User: The target is a DUF4362 domain-containing protein from Brevibacillus: MSTYTTTHLGLHTWAGTDQVSRLEFNENFAAIDAALGNYRRQIDVTSKDAKGIYTVVNYKRGDGTLYMKSTLSGGTSPNYTTDTWRFYDASGATVIKTITWTLTYDTDGNVIDAVPAVS

The starting design is a 65-residue minibinder: SEIEAVKEYIKALKKYAKRAKKLIEKNKKKEGKPPENFEYNHYKLVYEDLLEEIEGSEKFLKSLQ

Here is the predicted structure of the unmutated complex.
């Protein structure tokens, strides 16, 4: 039984007193394989704002199921201050992890800082 | 043995890390701002997690020996 998880993927990591298990190794490999997949990027065309920015983009697995959805919010277009990444289970129906990016812009509209927070 | 299993696991992680690094480079032209930069930033986060996992697994392996 693992004691720790990694920051973004939540991979099992073991303290010195832990015992490893085949299940935990397999769960880690499945998470890594899914995370390194080739995704079909699908822009949600209904999300286009008045300045032409698409605020919702879907990333689908090869079988068509939703892997991740990016949603821009906060601030003022085109300089949205939040990008929320929702990751879905194998069925594509249930959110299993969220990464929320806080974005900071310079006066020319360039992103100069992007801070992720996992939940 | 547990030691051998962890050694093989670390070896596999290093292969995945090389693959993630190649994916980062393949997507470097998308480094800009969202929403266009998902693949680049995503693979960077995956690479960072793989490095974290390798480091943690190497420390764990050391504790077994």
């Amino acid at each position: 039984m693992s004691t720790y998880t990694t920051t973004h993927l939540g991979l099992h990591t073991w303290a010195g007193t832990d015992q490893v298990s085949r299940l935990e190794f397999n769960e880690n490999f499945a998470a890594i394989d899914a995370a390194l997949g080739n995704y079909r990027r699908q822009i949600d065309v209904t999300s286009k704002d008045a300045k032409g920015i698409y605020t919702v983009v879907n990333y689908k697995r090869g079988d068509g199921t939703l892997y991740m959805k990016s949603t821009l919010s906060g601030g003022t277009s085109p300089n949205y201050t939040t990008d929320t990444w929702r990751f879905y289970d194998a069925s594509g129906a249930t959110v299993i992890k969220t990464i929320t990016w806080t974005l900071t812009y310079d006066t020319d509209g360039n992103v100069i800082d992007a801070v992720p927070a996992v939940s | 043995s547990e030691i051998e299993a962890v050694k093989e696991y670390i070896k596999a992680l290093k292969k995945y890390a090389k693959r993630a690094k190649k994916l980062i480079e393949k997507n470097k032209k998308k480094e800009g701002k969202p929403p266009e930069n998902f693949e680049y930033n995503h693979y960077k986060l995956v690479y960072e997690d793989l490095l974290e996992e390798i480091e943690g697994s190497e420390k764990f392996l050391k504790s077994l020996q």

How does it sit?

Model: All structures and binding outcomes here are computed predictions, not measurements. The binder's first helix lays Tyr9 and Tyr16 along the target helix around Phe29. Its second helix runs from Phe38, on a target sheet, past Asp49, at the target's Thr6 to Leu9 stretch, to Phe60, on target Trp14. The connecting loop also touches the sheet.

User: Is the G56N variant's binding stronger or weaker?

Model: Neither; it is predicted to be about equal. In the second helix, Gly56 grazes target Thr13, and asparagine rests against it without evident benefit. The starting design remains the running best.

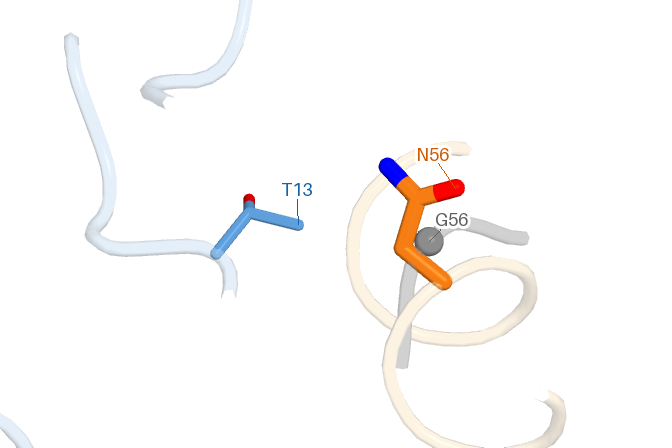
G56N beside target Thr13, with the old side chain gray, the new one orange and target residues blue. In every panel, a dashed line is a polar contact in that particular model; the text follows the consensus of the predictions, so the two can differ.

User: What's the verdict on E39D, Y43H, L50S and E53I together?

Model: Unfavourable, with far weaker predicted binding, so they are dropped. Along the second helix, Ser50 largely loses leucine's contact with target Ile32, Ile53 cannot hydrogen-bond to target Thr13 and Asn28, and His43 loses a bond to target Gly37. Asp39 makes no lasting contact. Several losses probably add up.

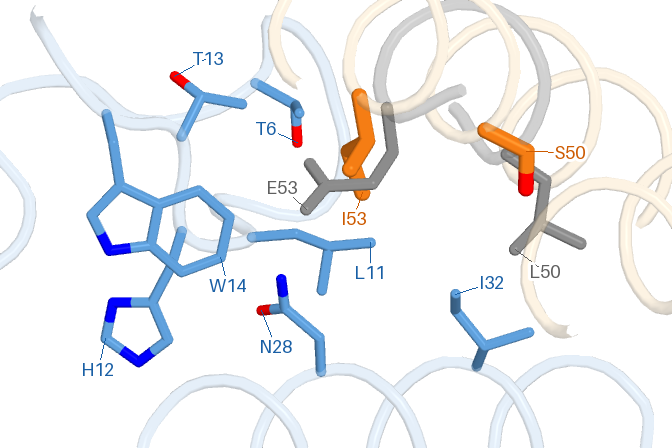
E53I and L50S with target Thr13, Asn28 and Ile32.

User: I'm thinking about Y9L. Worth it?

Model: Not for binding; little change is expected, and Tyr9 stays. Leucine still touches target Trp14, Phe25 and Phe29 but loses the hydrogen bond to Asn28, suggesting that covering this aromatic patch matters more than the hydroxyl.

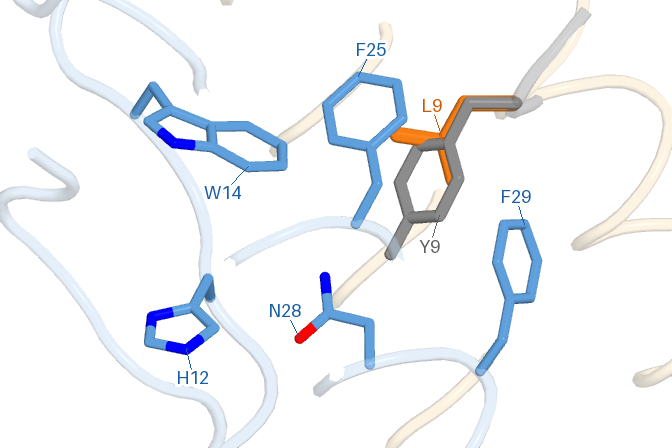
Y9L among target Trp14, Phe25, Asn28 and Phe29.

User: What would you expect from D49H with F60K?

Model: Expect weaker binding, so neither is kept. Asp49 hydrogen-bonds to target Thr6 and the backbone of Thr7, His8 and Leu9, whereas histidine merely touches His8. Lys60 trades much of phenylalanine's packing for bonds to the target backbone. Either substitution could be responsible.

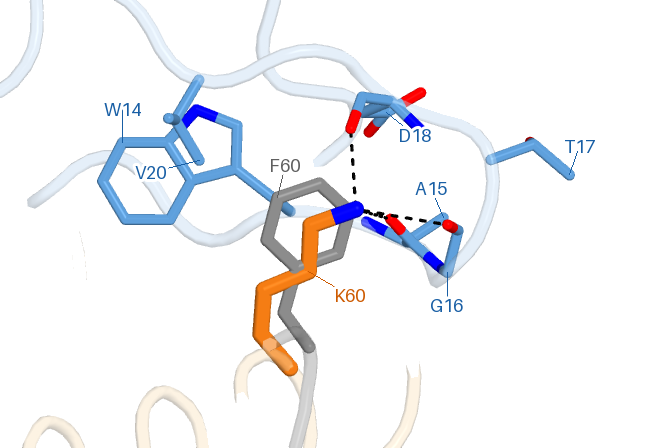
F60K with target Trp14, Ala15, Gly16 and Asp18.

User: Would P35Y with D49H disrupt binding?

Model: Yes, predicted binding weakens, and the pair is discarded. In the loop, Tyr35 keeps proline's contacts, and its backbone bonds to target Arg41, Tyr59 and Asp83. His49 again loses aspartate's backbone bonds, making it the likely cause, though it is not tried alone.

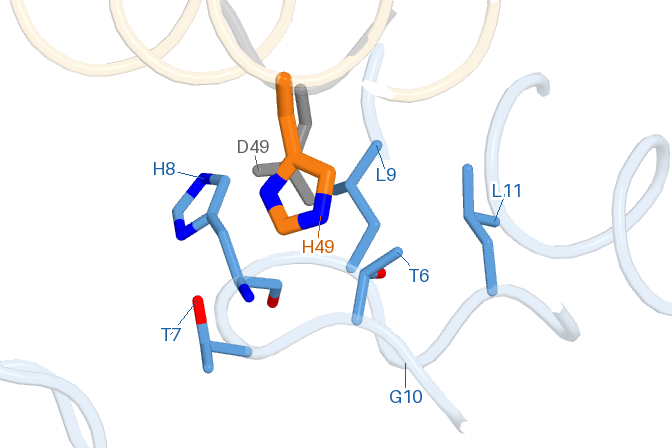
D49H beside target Thr6, Thr7, His8 and Leu9.

User: With L23K and E39T, would the binder hold on more firmly?

Model: No, about as firmly as before in the prediction, so neither carries forward. Lys23, in the first helix, still touches target Leu36 and adds hydrogen bonds to its backbone and to Asn38. Thr39 only brushes target Tyr59. The new bonds may simply replace bonds to water.

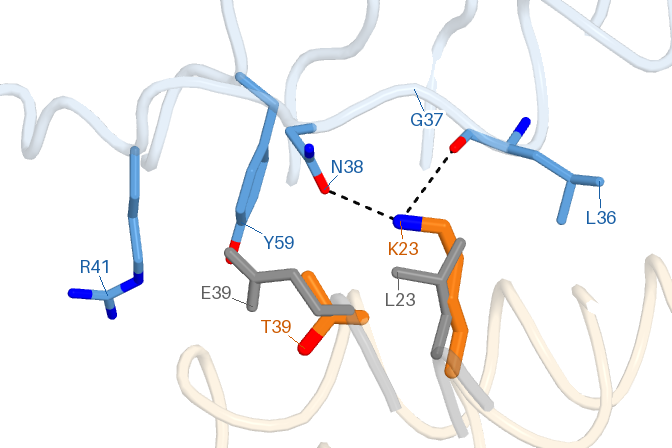
L23K and E39T with target Leu36, Asn38 and Tyr59.

User: Pick the word for L45M with E52D: stronger or weaker?

Model: Neither; modelled binding is about equal, and the running best stands. Met45 keeps target His8 and Trp101 and also reaches Ile99, while the shorter Asp52 lets go of target Thr6 and Thr7. These second-helix changes may cancel, or both may matter little.

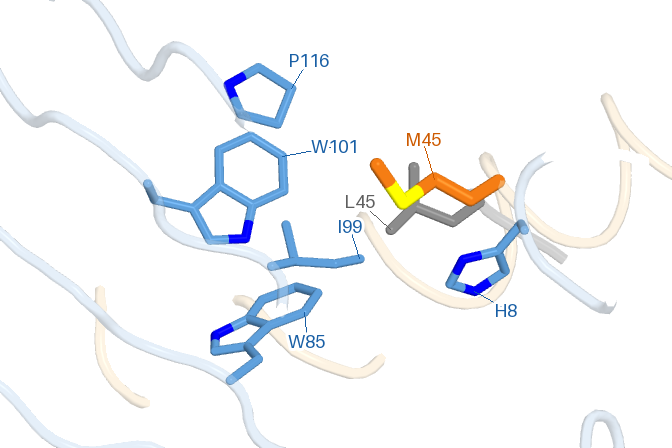
L45M with target His8, Ile99 and Trp101.

User: What's the verdict on Y16H, E36K, F38L and E53G?

Model: Neutral. Predicted binding is essentially unchanged, and none is kept. His16 loses target Phe29 and Asp33, Gly53 gives up glutamate's hydrogen bonds, and the loop's Lys36 only skims the surface. Leu38 stays on target Trp85 and shifts toward Trp101, while binder Glu39 gains a bond to target Tyr59. That rearrangement may offset the losses.

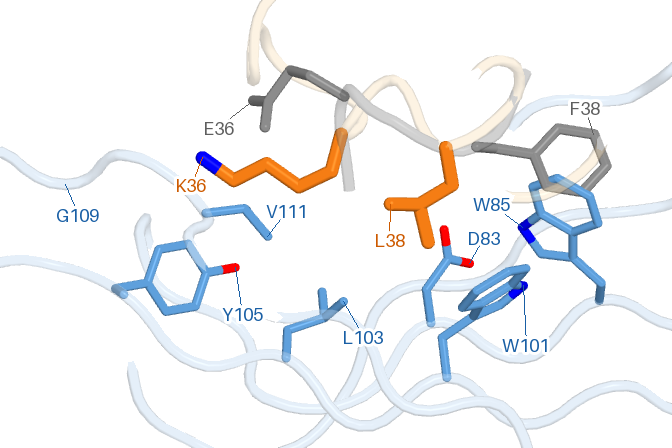
F38L and E36K near target Asp83, Trp85 and Trp101, with the old binder laid onto the new pose.

User: Is E39Y worth making?

Model: Probably, yes. A gain in binding is predicted, and this variant becomes the running best. Glu39, early in the second helix, hardly reaches the target. Tyrosine lies against target Tyr59 and hydrogen-bonds to target Asn38 and the backbone of target Tyr39. A ring with a polar tip seems to suit this partly aromatic, partly polar site.

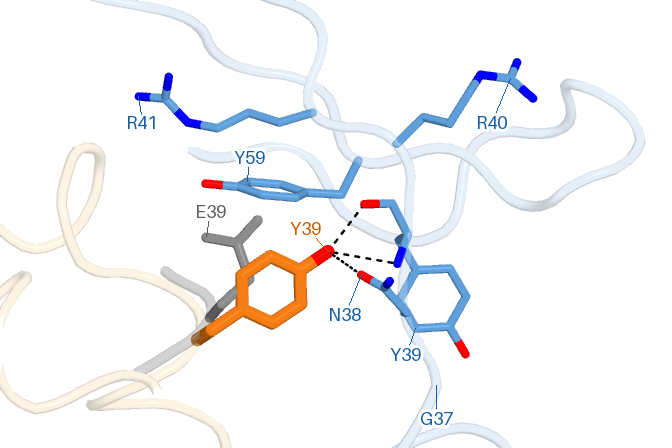
E39Y with target Asn38, Tyr39 and Tyr59.

User: What would you expect from adding Y43E and F60L?

Model: Expect stronger binding, probably; both join the running best. The contacts don't readily explain it. Glu43 loses tyrosine's bond to target Gly37, and Leu60 retains only target Trp14 and Gly16. Elsewhere, binder Val6 and Ala20 gain contact with target Val20 and Leu36 respectively, so the binder may settle differently.

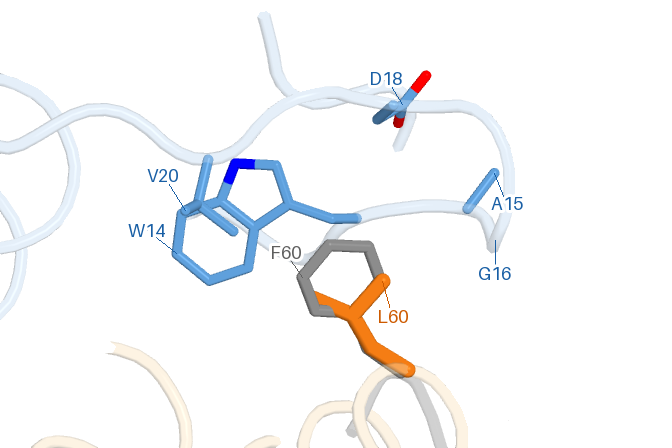
F60L with target Trp14, Gly16 and Val20.

User: Would A20S with L50F disrupt binding?

Model: Yes, predicted binding is far weaker, and both are dropped. Polar Ser20 nearly loses target Leu36, which the bulkier Phe50 now touches along with Ile32. Binder Ala12 and Tyr16 come off target Phe29, so the ring may wedge the first helix away, though serine could share the blame.

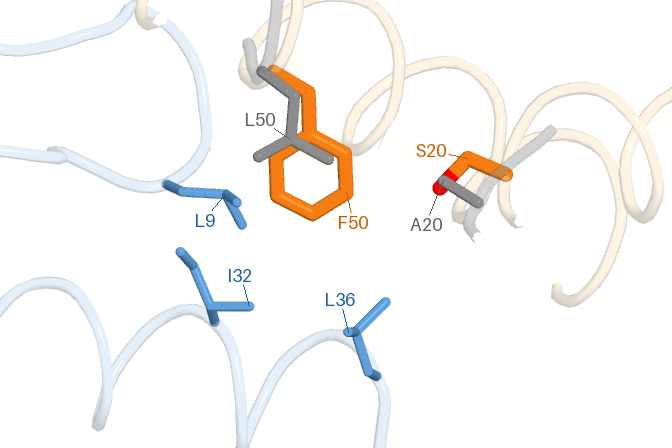
L50F and A20S with target Leu9, Ile32 and Leu36.

User: Would N41R with V46T give a firmer hold?

Model: No, the computed hold is about the same, so neither stays. In the second helix, Arg41 keeps target Trp85 and Trp101 and adds a salt bridge to Asp83. Thr46, shaped like valine, preserves the contacts with target Leu9, Ala35 and Leu36.

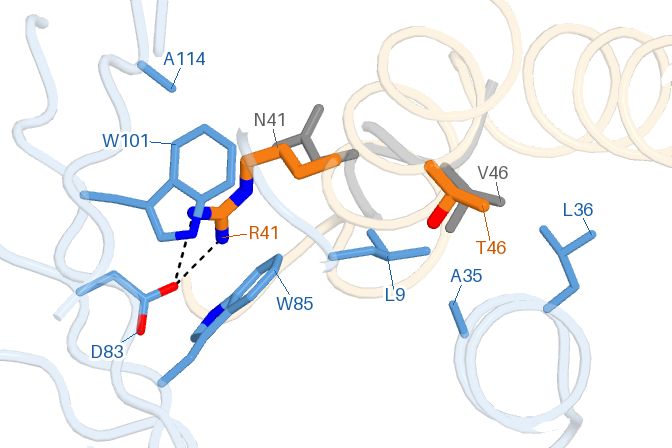
N41R and V46T with target Leu9, Leu36, Asp83 and Trp85.

User: And N41R alone: stronger or weaker?

Model: Neither; the prediction is again about equal, and Asn41 remains. The salt bridge to target Asp83 still forms, so V46T was apparently not masking a gain. The cost of stripping water from the charges may cancel their attraction.

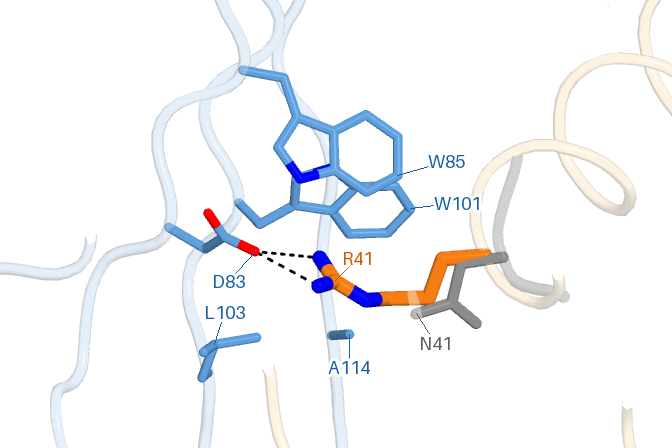
N41R with target Asp83, Trp85 and Trp101.

User: What's the verdict on E36Y with E53Q?

Model: Unfavourable, with weaker predicted binding; the running best is unchanged. Tyr36 exchanges a salt bridge with target Arg41 for contacts with Leu103, Tyr105 and Val111. Gln53 leaves target Leu11 and Asn28 for the backbone of His12. The two effects cannot be separated.

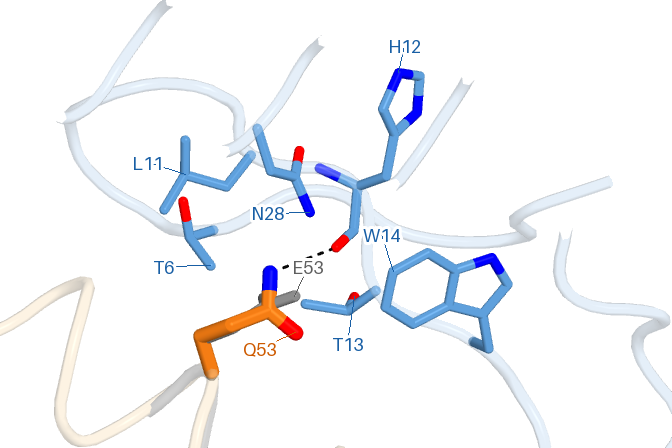
E53Q with target Leu11, His12 and Asn28.

User: How about F38P? Worth it?

Model: Probably not; binding is predicted to fall, so Phe38 stays. Its ring nestles among target Tyr59, Met68, Trp85 and Phe87, whereas proline has no stable contact. Neighbouring hydrogen bonds also go. Leaving this hydrophobic pocket empty is the likely cost.

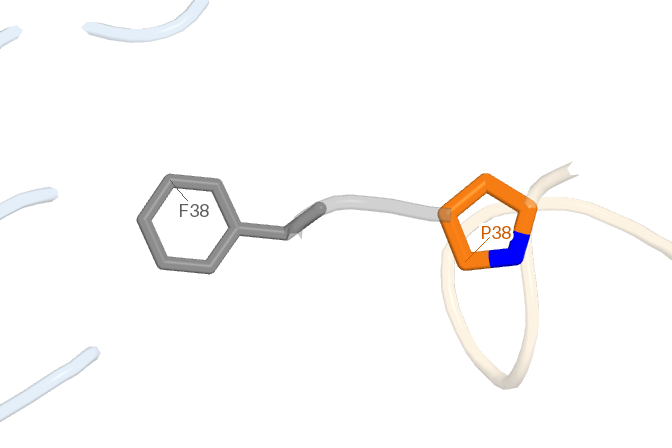
F38P, with the old binder laid onto the new pose.

User: What would you expect from E36L, H42Q, E43Y and L60F?

Model: Expect stronger binding, probably, and this becomes the running best. Binder Leu36 gives up the salt bridge to lie on hydrophobic target Trp101, Leu103 and Ala114, while nearby binder Gly32 pairs backbones with target Val111. Gln42 keeps histidine's bond to target Ala35 and adds one to Tyr67. Tyr43 and Phe60 return with their original contacts. No single substitution can take the credit.

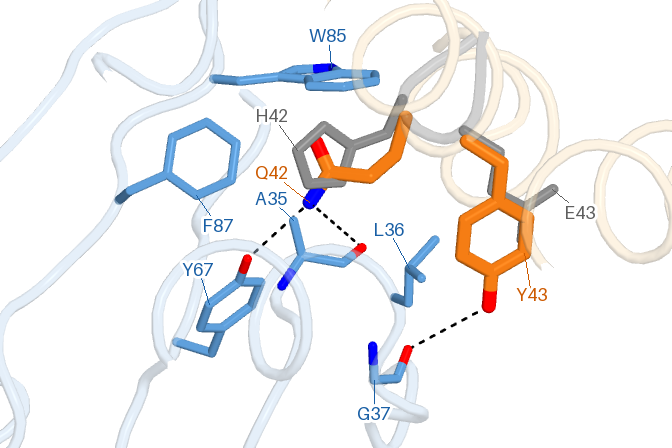
H42Q and E43Y with target Ala35, Leu36, Gly37 and Tyr67.

User: Would A12E disrupt binding?

Model: No, modelled binding looks undisturbed, though Ala12 is retained. Both residues touch target Phe29 from the first helix, glutamate presumably through its nonpolar stem.

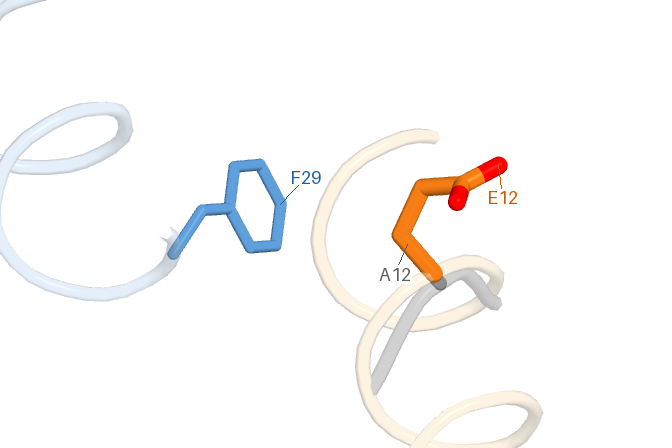
A12E beside target Phe29.

User: Would the binder hold more firmly with N41L and F60Q?

Model: No, less firmly by prediction, so both are dropped. Leu41 touches target Trp85 and Trp101 just as asparagine does. Gln60 bonds to the backbone of target Asp18 but abandons Trp14, Ala15, Gly16 and Val20, which seems the likelier cause.

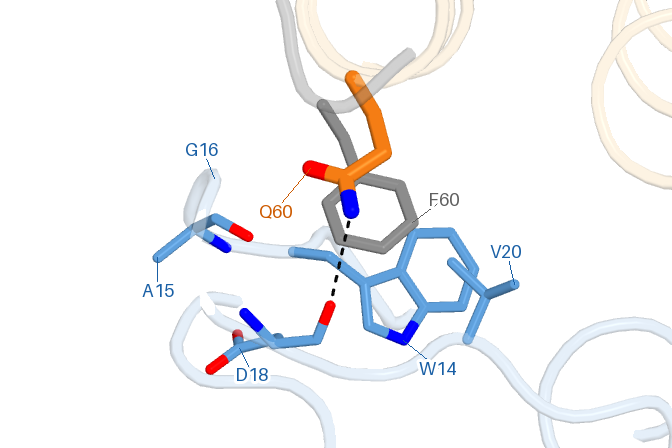
F60Q with target Trp14, Asp18 and Val20.

User: Which design is best overall?

Model: The variant carrying E36L, E39Y and H42Q, predicted to bind far better than the start, with a confidently modelled interface: SEIEAVKEYIKALKKYAKRAKKLIEKNKKKEGKPPLNFYYNQYKLVYEDLLEEIEGSEKFLKSLQ

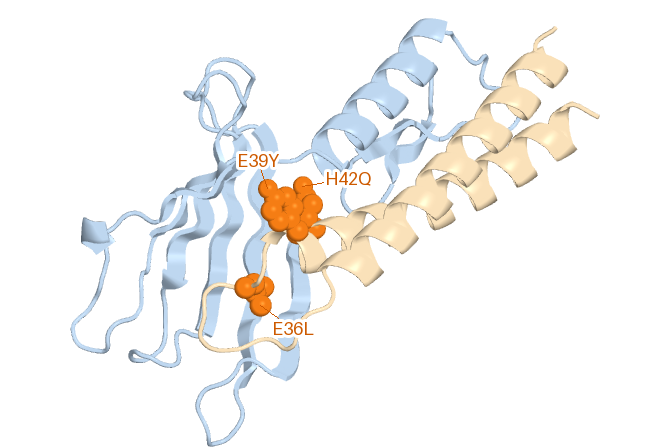
The final complex, with the target pale blue, the binder pale orange and side chains that differ from the start as orange spheres.

User: So what does this target want from a binder?

Model: The predictions favour hydrophobic anchors at both ends of the second helix: Phe38 in the pocket around target Trp85, and phenylalanine or leucine at position 60 against target Trp14. Between them, they favour binder Tyr39, the only substitution to give a gain alone, Asp49 bonding to the target backbone, and Leu50 on target Ile32. Binder Leu36 on the sheet and a hydrogen-bonding Gln42 are favoured as part of a group. On the first helix, either tyrosine or leucine at position 9 covers the target's aromatic patch.

They disfavour proline at binder position 38. From combined substitutions only, they also argue against histidine at 49, serine or phenylalanine at 50, and lysine or glutamine at 60. Extra polar links, such as those from binder Lys23 or Arg41, bring no predicted gain.